Mutations in a minibinder for a methyltransferase domain-containing protein

The target is a methyltransferase domain-containing protein.

Target sequence: MTAHNNLEEYRDPINYDLEFGGETRKYQFYLEWAQAAAGEVLELACGTGLTTLPLAQAGIAMTGVDIASSMLAYARVKAGNLPVEFIEADARTFRSDKKFAMIYLTGNAFQAFLSDEDQAALLSTVYHHLEPGGRLIFETRNPAGTDLSDEGETGWGQFIDSDGNVVKVSGTQTYDAERSIMHWVTYRDWGYKRTESRIDCRFTAYAALTELLTRYGFRIEHQYADWDRTPFTPSSPLLISVCKKS

Starting binder sequence: MTMEEMIRKTLQILDDDQFEQFASIDDFEDFLEALNENGIKEFLIEYFDLDEEEYREVAYETFEVLQERKQ

Co-folded model of the target and the binder:
């Protein structure tokens, strides 16, 4: 059996930014919380810095951590002279001397932690690195508000690549209900070539997520359904959690 | 991937300020140092899967393109 490292989506950082960039509402949400934190801010699983760099441009003292060297290499090029530190590390084991007023994950990156052990290790990393009274902020897809049924190949959209080609995006989804893991396969089709990438994401139910956060020393301050701070309801597809280190 | 494609991609990742800075450098060894200090060396090696000699060749051809554009 061939193992994969759940990093196939991150092989081409330039095209990644072209496909996934431009989320203004998410940026504004994290910027507002980062400004309120009035201290140093850490982004875990920061990728190419799509959120990290705009926050740094707005004057936030930012650190970004990611395991994917190719993503960070591009983030560093884009940073130029911005006062941002990018660290290649596994968020489950990352340790530094710094403490942060706020730590966040975005792009549903929490869902890349596929086991109880991985989620626990991530939360221990966050707890260790937060100042007293500091905040953890992240979003996840809510399983109760998500269509988890298996789905054959369907169109998911398109983007314009770095060479100006229209790339058609399609994919499949298969949900392992016993492990609560979605298996996505994404196809990108240039016409003259077609690529495939796989990603697994763990879906954690609202009640289980709340219990997990409390167990690892966090008090939930807010849960929102949208970037405009609409209150979360059990059927909401998006769950944004704002937590304080107890 | 061709040398021309690698040069184009290398120039494409520079913002306006970086482009001006790199275009103003007249010495190739200073150009290499600037690429390294700006994280571009690490990016090109990883993105194009280059060894040190291949990287130096891409860097040199990019430097030459920038020198020609000064005219």
């Amino acid at each position: 059996m061939t193992a994969h490292n759940n990093l196939e989506e991150y092989r081409d950082p330039i095209n990644y930014d072209l496909e996934f960039g431009g989320e203004t509402r998410k940026y504004q949400f994290y910027l507002e919380w980062a400004q309120a934190a009035a201290g140093e801010v850490l982004e875990l699983a920061c990728g190419t810095g799509l959120t990290t760099l705009p926050l740094a441009q707005a004057g936030i003292a930012m650190t970004g951590v990611d395991i994917a060297s190719s993503m960070l290499a591009y983030a560093r090029v884009k940073a130029g002279n911005l006062p941002v530190e990018f660290i290649e590390a596994d968020a489950r084991t990352f340790r530094s001397d710094k403490k942060f007023a706020m730590i966040y994950l975005t792009g549903n990156a929490f869902q890349a932690f596929l086991s109880d052990e991985d989620q626990a290790a991530l939360l221990s990393t966050v707890y260790h690195h937060l100042e007293p009274g500091g905040r953890l902020i992240f979003e996840t897809r809510n399983p109760a508000g998500t269509d988890l049924s298996d789905e054959g190949e369907t169109g998911w959209g398109q983007f314009i690549d770095s060479d100006g080609n229209v790339v058609k995006v399609s994919g499949t989804q298969t949900y392992d209900a016993e492990r609560s893991i979605m298996h996505w396969v994404t196809y990108r089709d240039w016409g003259y070539k077609r690529t495939e990438s796989r990603i697994d994401c763990r879906f954690t139910a609202y009640a289980a997520l709340t219990e997990l956060l409390t167990r690892y020393g966090f008090r939930i301050e807010h849960q929102y359904a949208d970037w405009d701070r609409t209150p979360f309801t059990p059927s909401s597809p998006l769950l944004i959690s704002v937590c304080k280190k107890s | 991937m061709t040398m021309e494609e690698m040069i184009r991609k290398t120039l494409q990742i520079l913002d306006d300020d970086q482009f001006e800075q790199f275009a103003s450098i007249d010495d190739f060894e200073d150009f290499l140092e600037a690429l390294n200090e700006n994280g571009i060396k690490e990016f090109l090696i990883e993105y194009f899967d280059l060894d040190e000699e291949e990287y130096r060749e891409v860097a040199y051809e990019t430097f030459e393109v920038l020198q020609e554009r000064k005219q």

Every structure and binding outcome here is computed rather than measured.

Q: True or false: the binder mutations Q18D and Y47W would boost predicted affinity.

A: False; predicted affinity goes down. The binder's loop residue Q18 hydrogen-bonds to the backbone of target V77, while Y47, in helix 4, hydrogen-bonds to target D12 and rests against P13 and I14. The variant cannot be placed reliably, and neither mutation can be blamed alone.

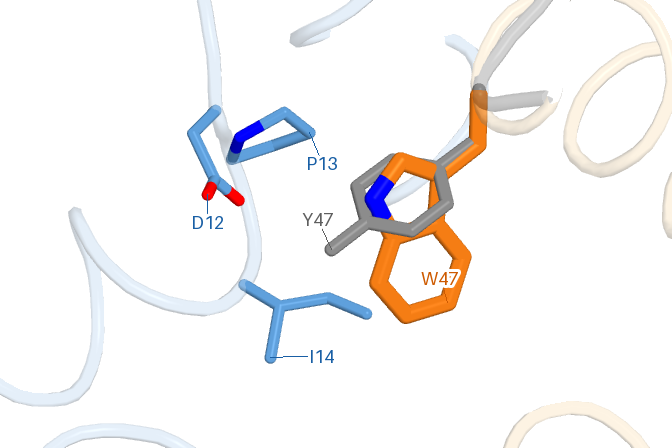
Y47W overlaid on the earlier pose near target D12, P13 and I14, with the old side chain gray, the new one orange and target residues blue. Each close-up shows one of several predicted models, with close polar atoms joined by dashes; only those that persist from model to model count as bonds in the text.

Q: Would the I40N variant bind less well than the starting design?

A: Yes, less well by prediction. In binder helix 4, I40 sits against target V77. Asparagine's placement is uncertain, but a polar amide probably suits that valine poorly.

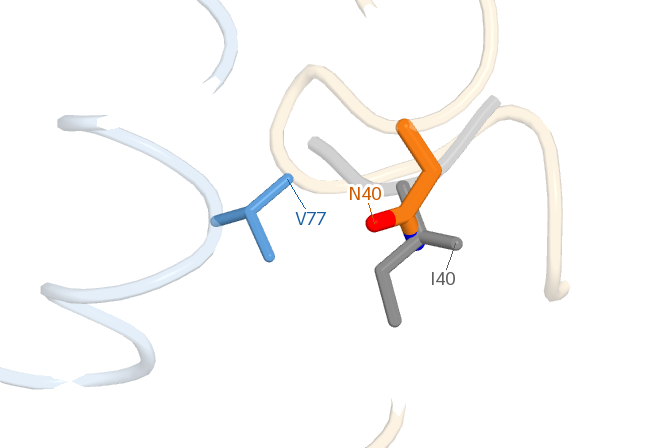
I40N beside target V77.

Q: Is R8H with E42F an improvement?

A: No, it's a predicted step backward. Binder R8, in helix 1, forms a salt bridge with target D163, and E42, in helix 4, forms another with target R76. Both charges are replaced, but without a dependable model of the complex the cause stays open.

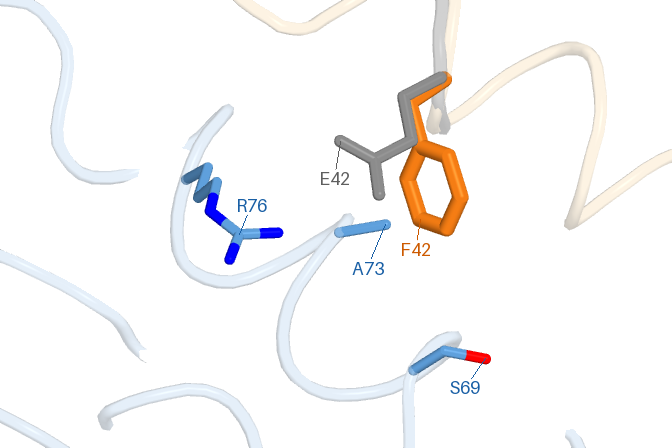
E42F overlaid on the earlier pose near target S69, A73 and R76.

Q: True or false: K9R with E46S would raise affinity.

A: False; computed affinity falls. In binder helix 1, K9 hydrogen-bonds to target S162 and pairs with D163. In helix 4, E46 lies against target S69 and S70, hydrogen-bonding to both. Arginine is bulkier and serine shorter than what they replace, but their contacts are uncertain and either could be responsible.

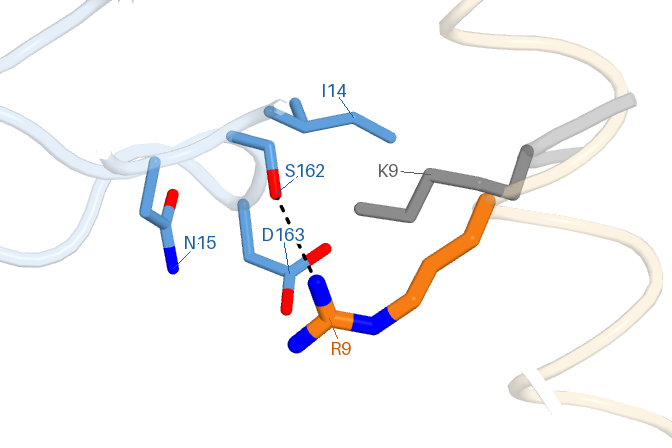
K9R near target I14, N15, S162 and D163.

Q: Would Q12N bind less well than the starting design?

A: No, it is predicted to bind about as well, and is not kept. Binder Q12, in helix 1, hydrogen-bonds to the backbone of target S162. Whether the shorter amide still reaches is unclear.

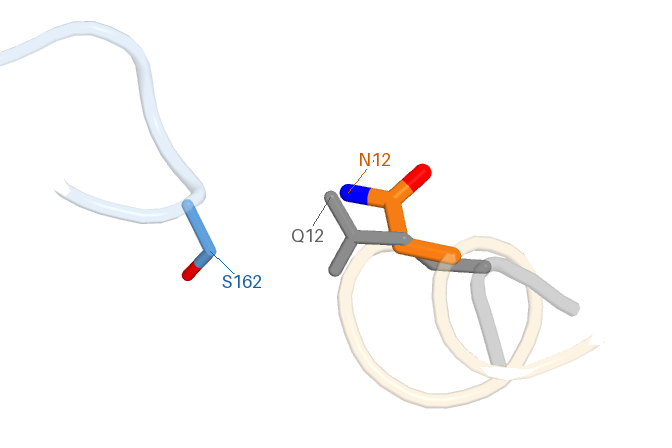
Q12N beside target S162.

Q: Is R8H alone an improvement?

A: No, predicted binding is on par, so R8 stays. Histidine's position is unresolved, but the salt bridge to target D163 seems dispensable. That points to E42F, alone or in combination, as the problem in the earlier pair.

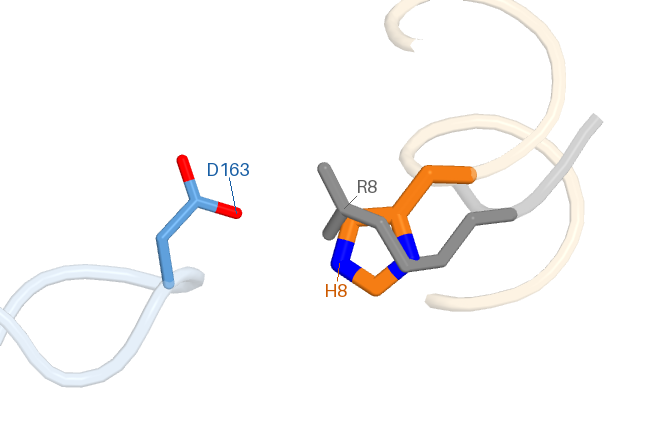
R8H beside target D163.

Q: True or false: I13K would boost affinity.

A: False; modelled affinity drops. Binder I13, in helix 1, nestles against target Y74 and V77. The variant has no trustworthy placement, though a charge is probably unwelcome on this hydrophobic patch.

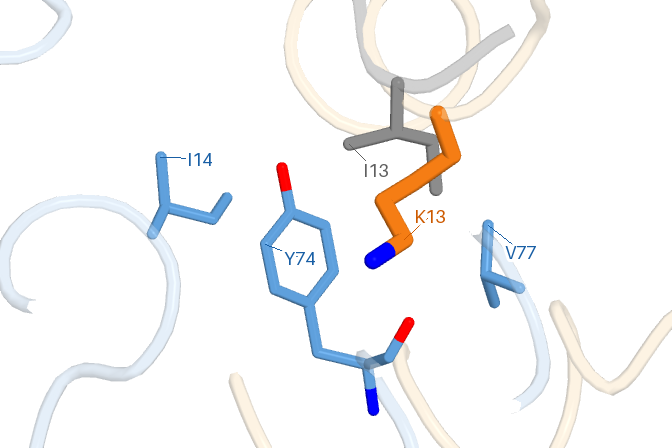
I13K overlaid on the earlier pose near target I14, Y74 and V77.

Q: Would E42Q bind less well than the starting design?

A: No, about as well by computation, and the start remains the best design so far. The salt bridge to target R76 disappears, and glutamine only grazes target A73. The earlier trouble with E42F therefore more likely reflects the bulky ring than the missing charge.

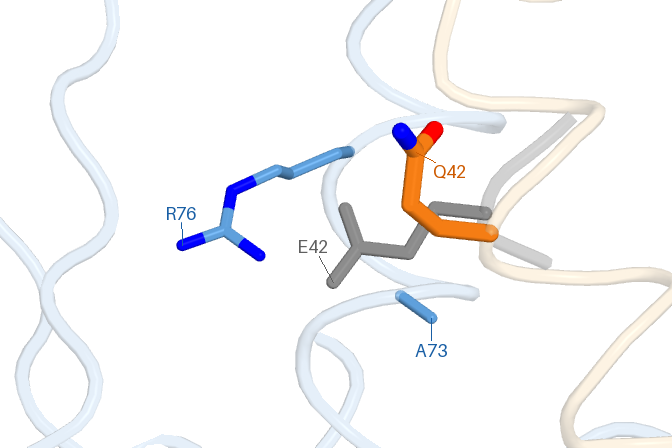
E42Q near target A73 and R76.

Q: Is G39N an improvement?

A: Yes, a large predicted improvement, and it is carried forward. Glycine in this binder loop hardly reaches target A73 and V77, whereas asparagine settles against R76 and V77, plausibly filling vacant space. Elsewhere, binder Q12 gains packing with target S162, and Y47 with target D12, while I13 trades target V77 for I14.

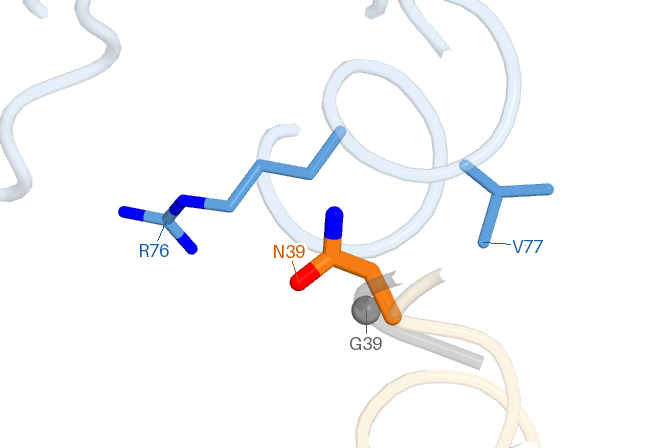
G39N beside target R76 and V77.

Q: True or false: adding R8T and F43I would raise affinity.

A: False; predicted affinity falls sharply. Binder R8 pairs with target D163, and F43, in helix 4, spans target I14, A73, Y74 and V77. No reliable arrangement emerges for the variant. Since position 8 tolerates histidine, losing the broad ring is the likelier cause, though it is not tested alone.

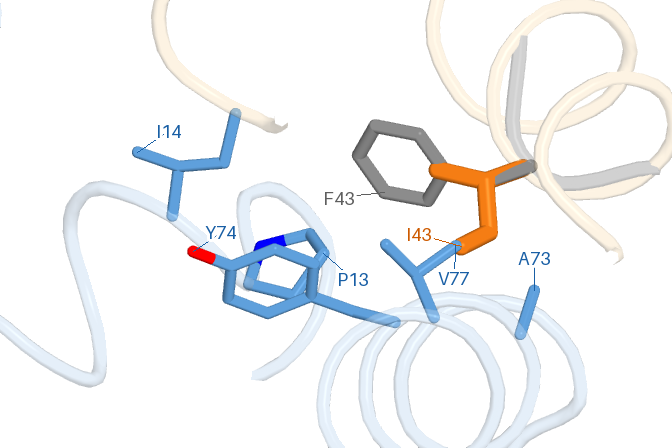
F43I overlaid on the earlier pose near target P13, I14, A73, Y74 and V77.

Q: Would K9H bind less well than the best design so far?

A: Yes, weaker binding is predicted. Binder K9 hydrogen-bonds to target S162 and forms a salt bridge with D163, but histidine merely brushes them. It probably lacks the reach and charge to substitute.

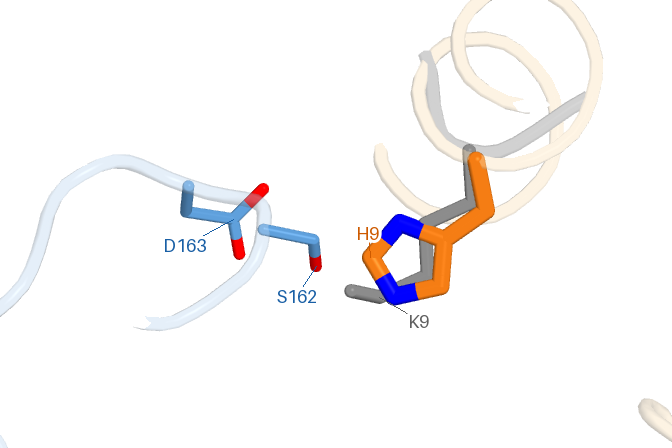
K9H near target S162 and D163.

Q: Is F43M with E46D an improvement?

A: No, it's a large predicted step backward. Methionine replaces the binder's ring against target I14, A73, Y74 and V77, and aspartate shortens the side chain reaching target S69 and S70. The new contacts are unknown and the effects inseparable, but both designs lacking F43 fare very poorly.

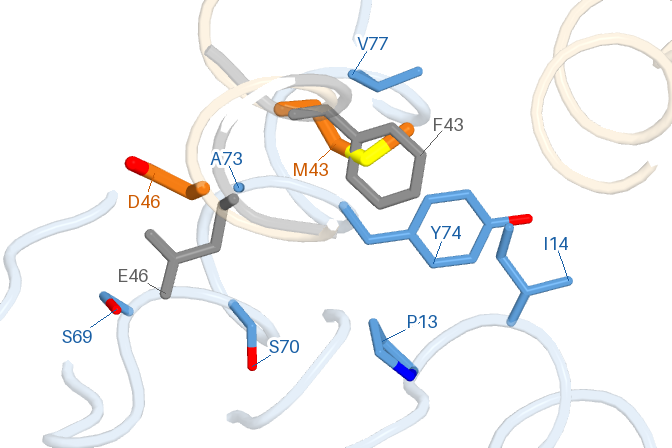
F43M and E46D near target I14, S69, S70, A73, Y74 and V77.

Q: True or false: M6K would boost affinity.

A: False; computed affinity stays level, and M6 remains. Neither side chain at this position in binder helix 1 makes lasting contact with the target, which probably explains the indifference.

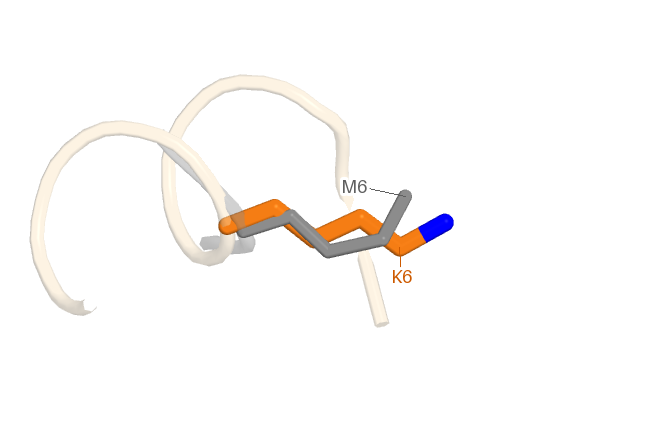
M6K, with no target residue close enough to draw.

Q: Would Q12F bind less well than the best design so far?

A: No, it is predicted to bind far better, and it joins G39N. Binder Q12 touches target S162 and hydrogen-bonds to its backbone. Phenylalanine gives up that bond but lies against target I14 and L18 as well as S162. Covering those hydrophobic side chains seems worth more than anything glutamine or asparagine offers here.

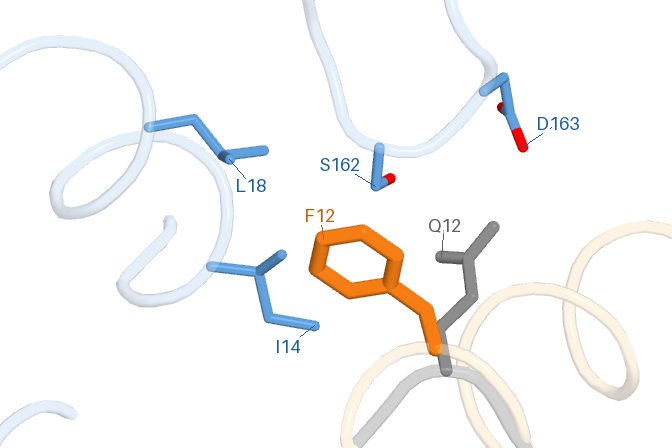
Q12F near target I14, L18, S162 and D163.

Q: Is Q18I with N39Y an improvement?

A: Yes, a predicted improvement, and both are carried forward. Binder Q18 by now only skims target V77, while isoleucine leans on target K78. At binder position 39, tyrosine stays against target R76 and V77 but lacks asparagine's hydrogen bond to the R76 backbone. Binder F19 also gains contact with target V77, and I13 loses target Y74. Added nonpolar contact may explain the gain, though neither mutation earns sole credit.

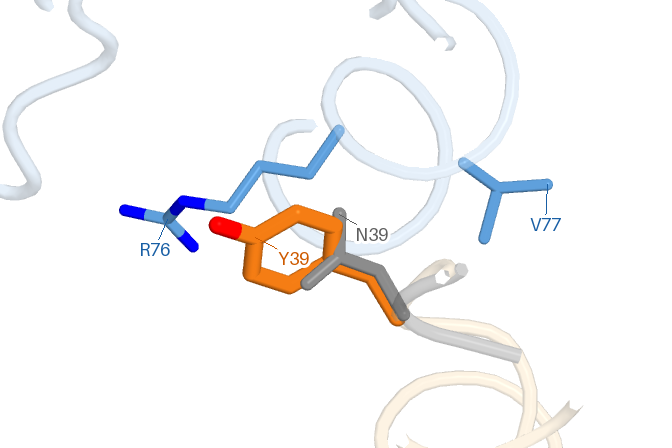
N39Y beside target R76 and V77.

Q: True or false: K9R with F19L would raise affinity.

A: False; modelled affinity drops steeply. Arginine at binder position 9 exchanges the hydrogen bond to target S162 for a salt bridge with D12, and comes near the target's similarly charged K193. In the binder loop, leucine loses F19's hold on target V77, and I18 leaves target K78. Repulsion, lost packing or both could be responsible.

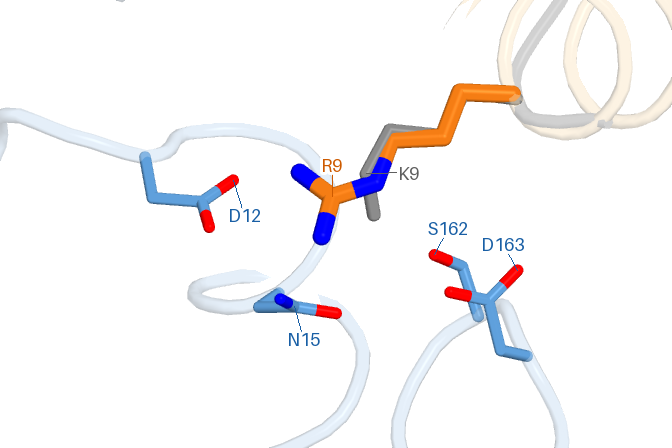
K9R near target D12, N15, S162 and D163.

Q: Would Y39N with E46I bind less well than the best design so far?

A: No, it is expected to bind better, and both are kept. The binder's restored N39 meets target R76 and V77, as tyrosine does. At position 46, isoleucine gives up glutamate's hydrogen bonds to target S69 and the S70 backbone, and simply rests on S70. These contacts do not explain the gain, and neither mutation is isolated.

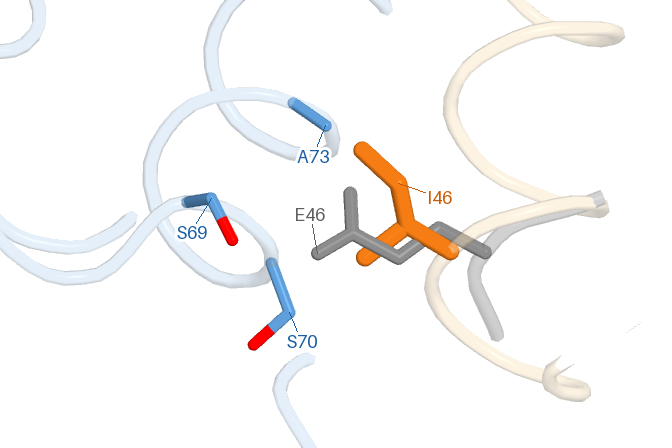
E46I near target S69, S70 and A73.

The best design overall carries Q12F, Q18I, G39N and E46I, and is predicted to bind far better than the start, with a confidently modelled interface.

Its sequence: MTMEEMIRKTLFILDDDIFEQFASIDDFEDFLEALNENNIKEFLIIYFDLDEEEYREVAYETFEVLQERKQ

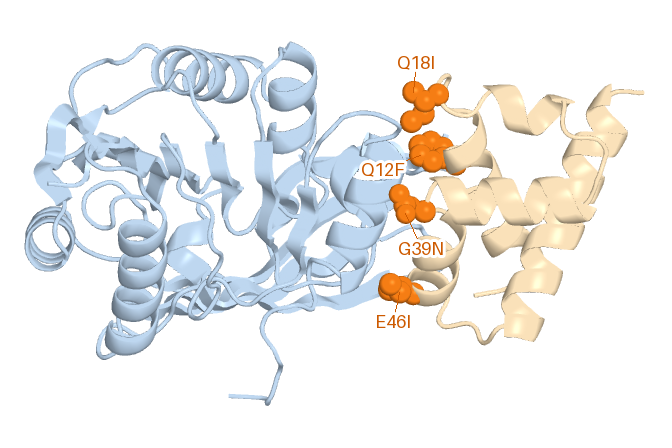
The whole final complex, with the target pale blue, the binder pale orange and side chains that differ from the start as orange spheres.

The predictions favor a binder that covers the target's hydrophobic surface around I14, L18, Y74 and V77. On the binder, that means aromatic rings at positions 12 and 43, supported by nonpolar I13, I40 and probably F19. Position 39 does better with a side chain that reaches target R76 and V77, such as asparagine, than with glycine. Isoleucines at binder positions 18 and 46 appear useful, though each is tested only in a pair.

Among polar contacts, the predictions favor keeping binder K9 by target S162 and, less certainly, binder Y47 by target D12. The salt bridges from binder R8 and E42 each seem optional. The predictions argue against a charge at binder position 13, a polar residue at 40, probably a bulky ring at 42, and replacing K9 or F43.